# Side-chain swaps in a nanobody against a Sharpea flavin reductase-like protein

The binder, a nanobody, covers a surface of helices and adjoining loops where hydrophobic side chains sit among lysines and polar groups. That surface belongs to a flavin reductase-like domain-containing protein from Sharpea. All structures and binding effects here are computed, and none has been measured.

Target sequence: MEFDMNVFDCFVNQALLGVGDKEHFNAMTIGWGALGTMWSKPCCTVYVRHSRYTHELLEDNDIFTVSFFEPKYKKNMVVYGQKSGRDTDKEAISGFTLEKKGEGVGFKEAKKTLVCRKLYKQTLDTKLMPQDIVEKHYPDGNVHDMYIAEVLEIID

Starting nanobody: QVQLQESGGGLVQAGGSLRLSCAASGGTIRLIIMGWFRQAPGKEREFVAASFDDGDTTYYADSVRGRFTISRDNAKNTVYLEMNSLKPEDTAVYYCAAIGEEALSGGAEGGFRFWGQGTQVTVSS

Predicted complex (target, then binder):
């Protein structure tokens, strides 16, 4: 398994976290993530605020995808920044096409897709953070859950 | 603060045409996507059309493709919806909506964050 992108750039330039099947799918933009090894498995770590609709879908789904795109799609991706996806047809607005990617669902237009299976979830505890991080990112208490997942497949 | 103001709604006979306008004012934020949603009585609000700030990229809901045309004038921060071959099913309140450039920064606060108050379109048979 080989990942040939700069990990310090690929998340900060945004990716899409996708959950569900073609009939009940949602995605959100993510700007944070990590890749590495944990429990002797290739792993992807993602962070999802409790307020996001995608968080609800992650509770009921073991598989998610992380999709990376060429820069020309940046504007299309921002459609997925909507906090609630249940009231909009994001694919019609973005022009992206849903496509099966291994055990998950991703986007035809993606440059690279990680197919991930959840292994662990933890709610971040602001008491364990420097105060300046809490003030900048969690002034309203809307914390992230951290998800650690096995990378089952990388699809180019 | 960005404000969106719709105009051009009204009553029209089936088969007729109508042109909606939405002007953005009150801010310096570039609007990278502008579009239209509609809500008929007793129904959920639905997407109609969107135009990107490049002047060429547009997307439509299936129910309006071929009949409606979205365009925008970036110099005026205004988006237009030309509605042709109107049907009674097109009767709804039409809302202008926009995504600002801050959505490109990542993190979370993307999506359609700016909304107009809506303009009524009524298509009589």
């Amino acid at each position: 398994m080989e990942f040939d992108m700069n990990v310090f750039d690929c998340f900060v330039n945004q990716a899409l976290l996708g959950v569900g099947d073609k009939e009940h799918f949602n995605a959100m933009t993510i700007g944070w993530g990590a890749l590495g090894t944990m429990w002797s498995k290739p792993c992807c770590t993602v962070y999802v605020r409790h307020s996001r609709y995608t968080h609800e879908l992650l509770e009921d789904n073991d598989i998610f995808t992380v999709s990376f795109f060429e820069p020309k799609y940046k504007k299309n991706m921002v459609v997925y920044g909507q906090k609630s996806g249940r009231d909009t047809d994001k694919e019609a607005i973005s022009g992206f096409t849903l496509e099966k990617k291994g055990e998950g669902v991703g986007f035809k237009e993606a440059k690279k897709t990680l197919v991930c299976r959840k292994l662990y979830k933890q709610t971040l505890d602001t008491k364990l953070m420097p105060q300046d991080i809490v003030e900048k990112h969690y002034p309203d208490g809307n914390v992230h859950d951290m998800y650690i997942a096995e990378v089952l497949e990388i699809i180019d | 603060q960005v404000q969106l103001q719709e105009s051009g709604g009204g009553l029209v006979q089936a088969g007729g045409s109508l042109r909606l306008s939405c002007a953005a004012s009150g801010g310096t934020i570039r609007l990278i996507i502008m579009g239209w949603f509609r809500q008929a009585p007793g129904k959920e609000r639905e997407f109609v059309a969107a135009s990107f700030d490049d002047g060429d990229t547009t997307y439509y809901a299936d129910s309006v493709r071929g009949r409606f045309t979205i365009s925008r004038d970036n110099a005026k921060n205004t988006v237009y919806l030309e509605m042709n071959s109107l049907k009674p099913e097109d009767t709804a309140v039409y809302y202008c909506a926009a995504i600002g450039e801050e959505a490109l920064s990542g993190g979370a606060e993307g999506g359609f964050r700016f909304w107009g108050q809506g303009t009524q379109v009524t298509v009589s048979s």

Numbering is sequential along each chain and follows no antibody scheme. Every swap is in the binder, and each mutant is built on and compared with the baseline, the best design so far.

1. I99L changes a CDR3 isoleucine that rests against target V78 and V79. What does moving the side chain's branch point do? Prediction: a loss. The mutant has no reliable modelled placement. Both residues are hydrophobic and equal in size, so shape probably matters here.

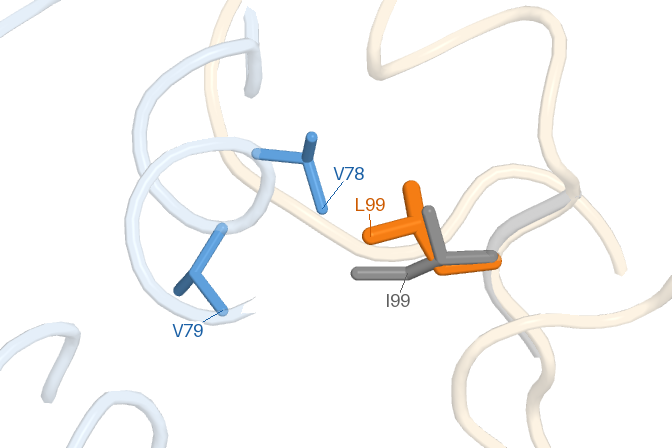
I99L laid onto the baseline pose beside target V78 and V79, with the old side chain gray, the new one orange and target residues blue. Only one of the repeated predictions is pictured each time, with dashes for its possible hydrogen bonds; the text follows the consensus of the predictions, so the two can differ.

2. G106L replaces a CDR3 glycine that only grazes target Q14. How does a leucine fare? Prediction: a gain, making this mutant the baseline. L106 reaches target V12, and the added hydrophobic contact may help anchor the loop.

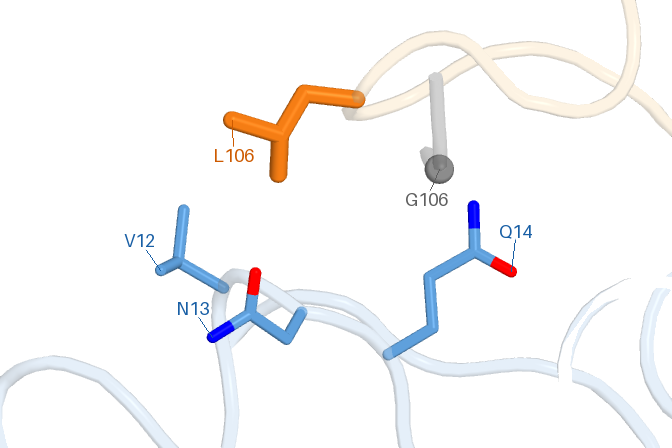
G106L with target V12, N13 and Q14.

3. I32R and G111E come together. In CDR1, I32 brushes target K75 and V78, while G111 in CDR3 makes a backbone-to-backbone hydrogen bond with target V78. What follows from charging both positions? Prediction: a large loss, with no dependable pose. Arginine might be repelled by target K75, and glutamate might crowd the backbone contact, but the effects cannot be separated.

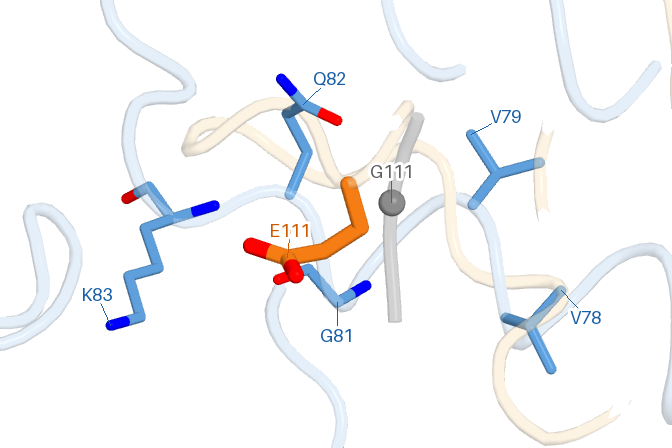
G111E laid onto the baseline pose near target V78, V79, G81, Q82 and K83.

4. G107D alters a CDR3 glycine in faint contact with target Q14. How does an acid do beside binder L106? Prediction: this swap brings a loss. The pose is uncertain, so contacts offer no explanation.

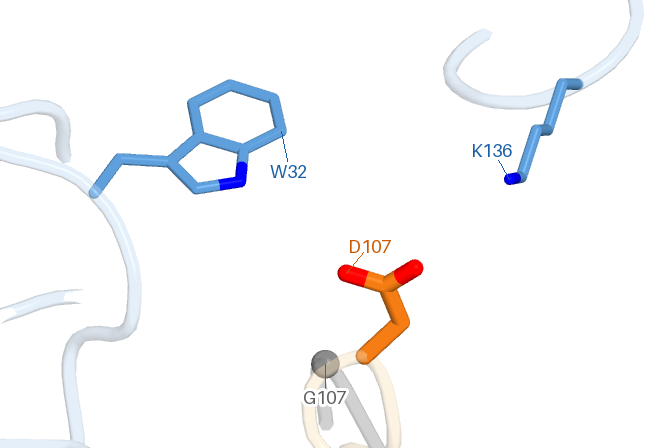
G107D with target W32 and K136.

5. L104I changes a CDR3 leucine that lies against target K75 and hydrogen-bonds through its backbone to target K74. What happens with its isomer? Prediction: the loss is large, and the binder finds no convincing placement. Branching next to the backbone may disturb the loop's fit along these lysines.

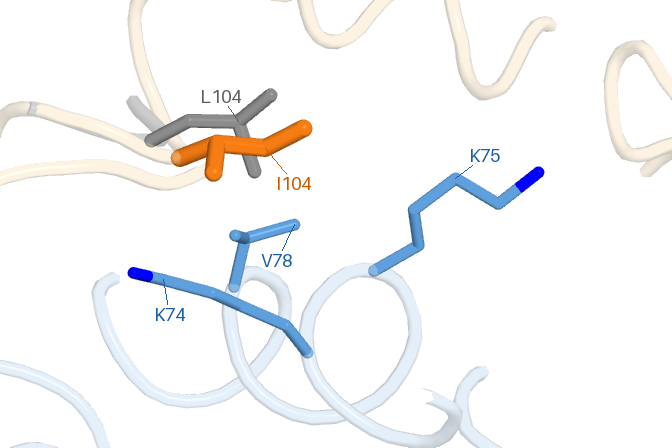
L104I with target K74, K75 and V78.

6. Y59R replaces a CDR2 tyrosine that hydrogen-bonds to target N76 and covers target I93, S94 and G95. How does arginine compare? Prediction: a large gain, and the baseline now carries R59 and L106. R59 lies along target A92, I93 and G95 and hydrogen-bonds to the backbone of I93 and S94. These sit at the end of a helix, where exposed carbonyls probably suit arginine's positive, hydrogen-donating tip.

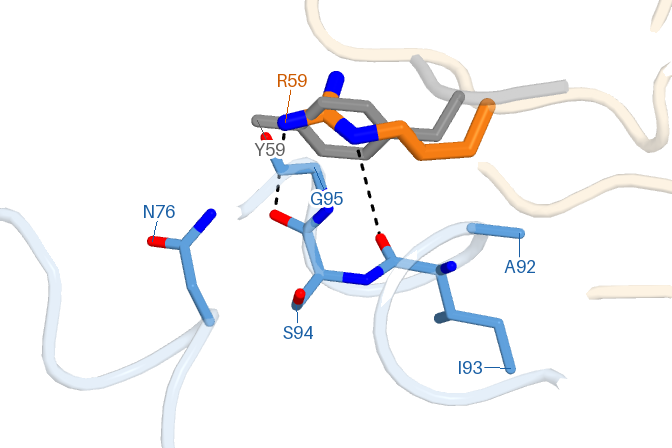
Y59R with target N76, A92, I93, S94 and G95.

7. E109T removes a CDR3 glutamate that forms a salt bridge with target K83. What is the effect? Prediction: essentially no change, and the baseline keeps E109. T109 only skims target G81. The salt bridge seems to contribute little, perhaps because water competes for the charges.

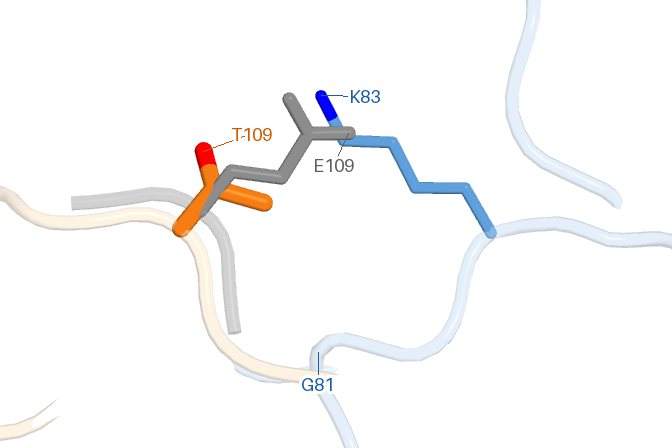
E109T with target G81 and K83.

8. G111V puts valine at the CDR3 position whose backbone hydrogen-bonds to the backbone of target V78. What does a hydrophobic side chain do here? Prediction: it causes a large loss. V111 meets target Q82 and binder I32 meets target V78, but the backbone bond disappears. So do binder F37's contact with target I93 and binder L104's bond to target K74. The close backbone approach probably needs glycine, which would also fit mutant 3.

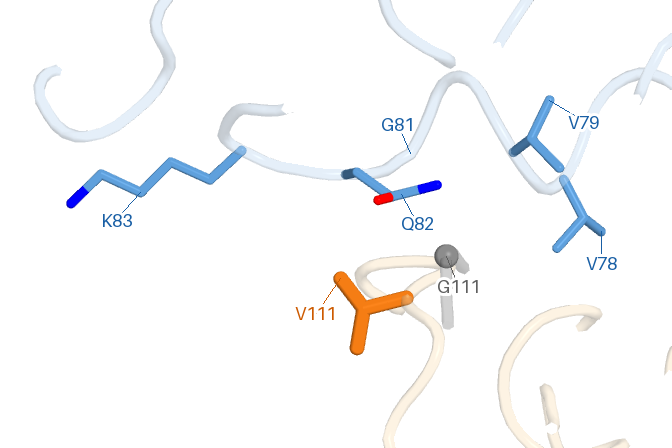
G111V with target V78, V79, G81, Q82 and K83.

9. G110T changes the neighboring glycine, which lightly touches target V78, G81 and Q82. How does threonine fare? Prediction: about level with the baseline, which keeps G110. T110 still brushes target G81 and Q82, suggesting spare room but little to bind.

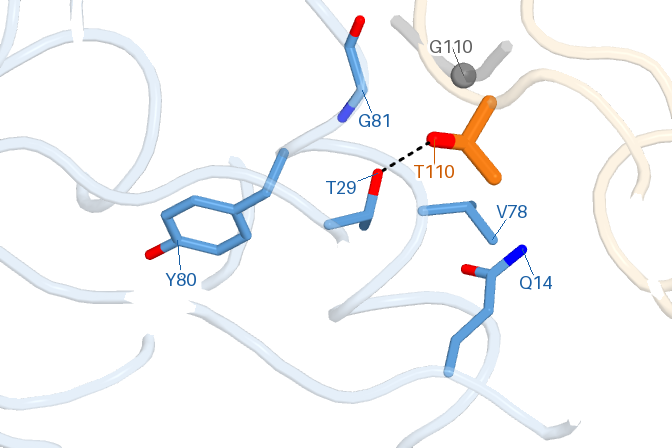
G110T with target Q14, T29, V78, Y80 and G81.

10. I99M returns to the isoleucine resting on target V78 and V79. What does an unbranched chain do? Prediction: no appreciable change, so I99 stays. M99 touches the same valines. Its flexibility may allow a fit that leucine's forked end does not.

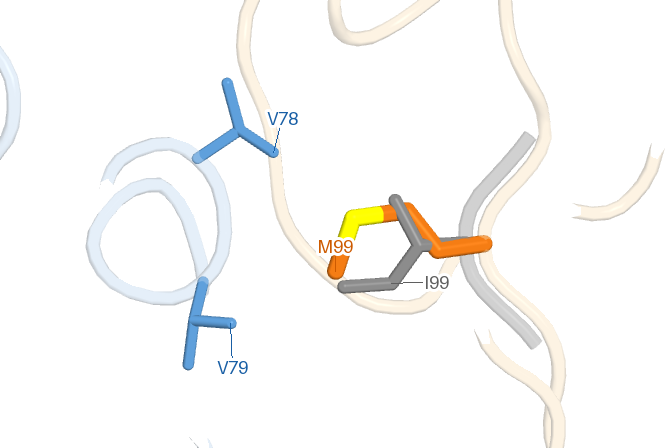
I99M with target V78 and V79.

11. R59I is paired with G110T. R59 contacts target A92, I93 and G95 and bonds to the backbone of I93 and S94, while G110 grazes target V78, G81 and Q82. How does the pair do? Prediction: a large loss, leaving the pose unresolved. G110T alone was neutral, so R59I is the likely cause. Isoleucine's side chain is shorter and cannot donate hydrogen bonds.

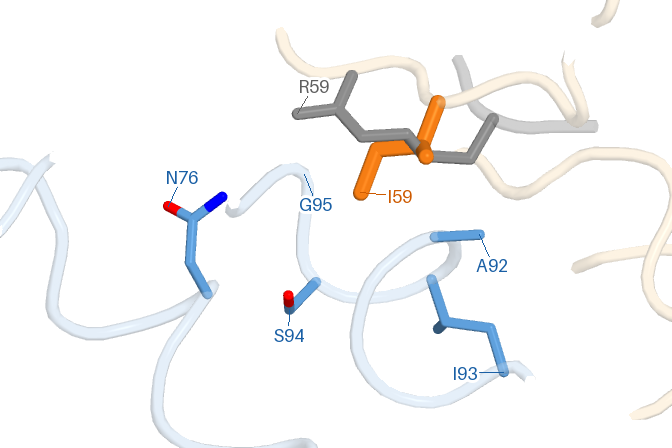
R59I with target N76, A92, I93, S94 and G95.

12. L106S and G107D change adjacent CDR3 residues. L106 touches target V12, and G107 has no consistent contact in this baseline. What results from a polar pair? Prediction: a gain, and both swaps enter the baseline. S106 nestles against target G31, with a hydrogen bond between their backbones. D107 forms a salt bridge with target R49, a hydrogen bond to H144 and, through its own backbone, another to R52. Binder L104 gives up its bond to target K74. Since G107D gave a loss beside L106, the smaller serine may let the aspartate reach this basic pocket, though L106S is never tested alone.

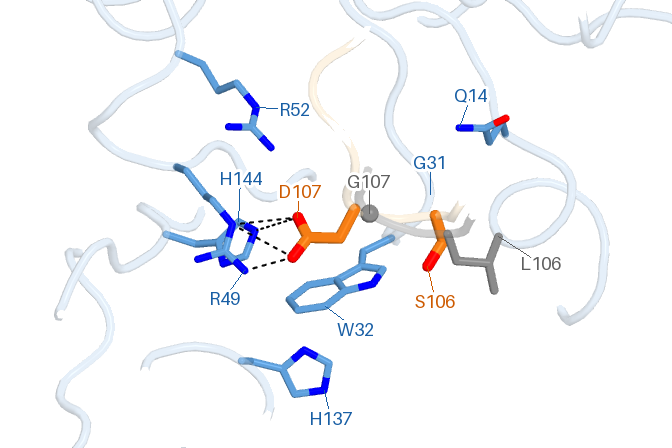
L106S and G107D, with the old binder laid onto the new pose, near target Q14, G31, W32, R49, R52, H137 and H144.

13. D53Q neutralizes a CDR2 aspartate that is salt-bridged to target K75. How does glutamine compare? Prediction: the mutant shows a loss. Q53 holds no lasting contact, and binder F52, L104 and D107 lose contacts with target N76, K75 and H144, respectively. Binder F37 newly touches target S84 and G85, and binder E44 pairs with target K83, apparently without compensating. The charge pair with K75 probably steadies this side of the interface.

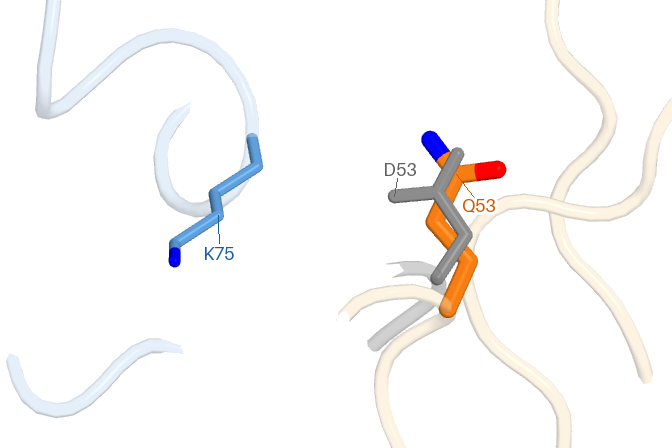
D53Q with target K75.

14. D53S comes with S106N. D53 pairs with target K75, and S106 sits against target G31, bonded backbone to backbone. What do these swaps do together? Prediction: a loss. N106 keeps the G31 contacts and adds hydrogen bonds to target W32 and the backbone of V12 and G31. Binder E46, A108 and E109 also find new contacts. However, S53 has no steady partner, and binder F52, L104 and F112 lose contacts with target N76, K75 and Q82. The resemblance to mutant 13 points to the missing salt bridge, although neither swap is isolated.

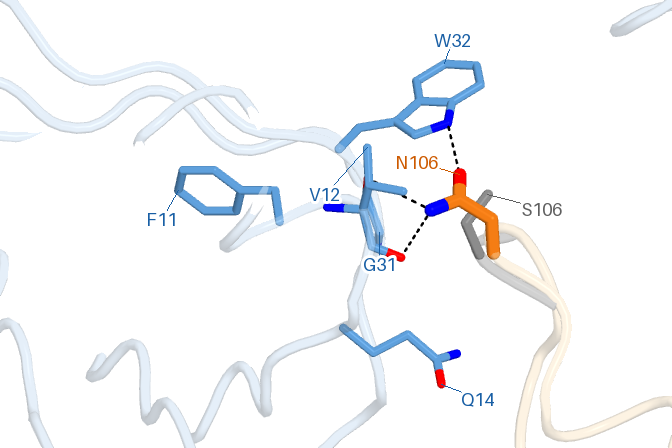
S106N with target F11, V12, Q14, G31 and W32.

15. I99F is combined with D107T. I99 rests on target V78 and V79, and D107 engages target R49, R52 and H144. How do an aromatic ring and a threonine fare? Prediction: together they give a large loss. F99 still touches both valines, but T107 has no stable contact and binder S106 loses its bond to target G31, among other shifts. Losing the acid plausibly releases the loop, though phenylalanine's bulk may also contribute.

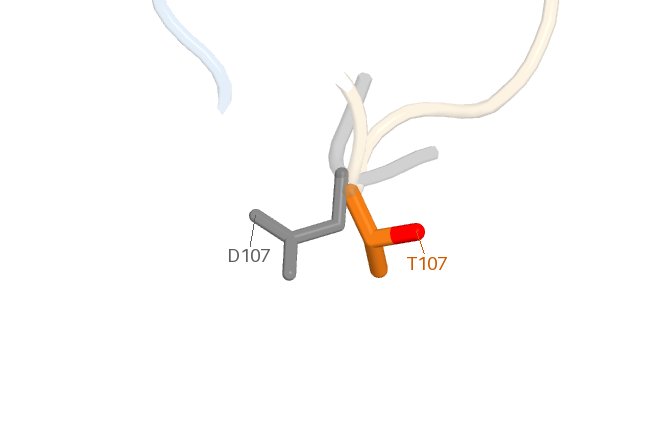
D107T, with the old binder laid onto the new pose and no target residue close enough to be drawn.

The best design overall is mutant 12, which differs from the start by Y59R, G106S and G107D. It shows a large predicted gain over the start, and its interface is modelled with confidence.

Final nanobody: QVQLQESGGGLVQAGGSLRLSCAASGGTIRLIIMGWFRQAPGKEREFVAASFDDGDTTRYADSVRGRFTISRDNAKNTVYLEMNSLKPEDTAVYYCAAIGEEALSSDAEGGFRFWGQGTQVTVSS

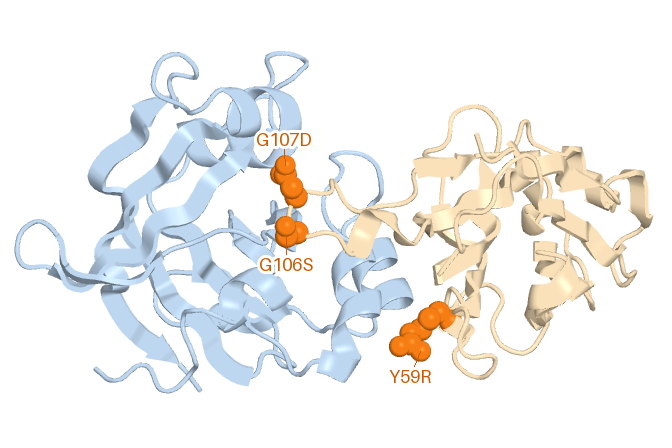
The whole final complex, with the target pale blue, the binder pale orange and side chains that differ from the start as orange spheres.

On this target, the predictions favor a binder with arginine at 59 for the helix end around target I93, and aspartate at 53 for target K75. They also favor aspartate at 107 for target R49 and H144, when paired with serine at 106 against target G31. Target V78 and V79 suit isoleucine or methionine at binder 99, target K74 and K75 suit leucine at 104, and the backbone approach to V78 suits glycine at 111. Binder F37, F47 and F112 surround target I93 in the model, though none is varied. Binder positions 109 and 110 each tolerate threonine without predicted benefit.

The predictions argue against leucine at binder 99, isoleucine at 59 or 104, a side chain at 111, aspartate at 107 beside leucine at 106, and removing the acid from 53 or from 107 once it has found its pocket.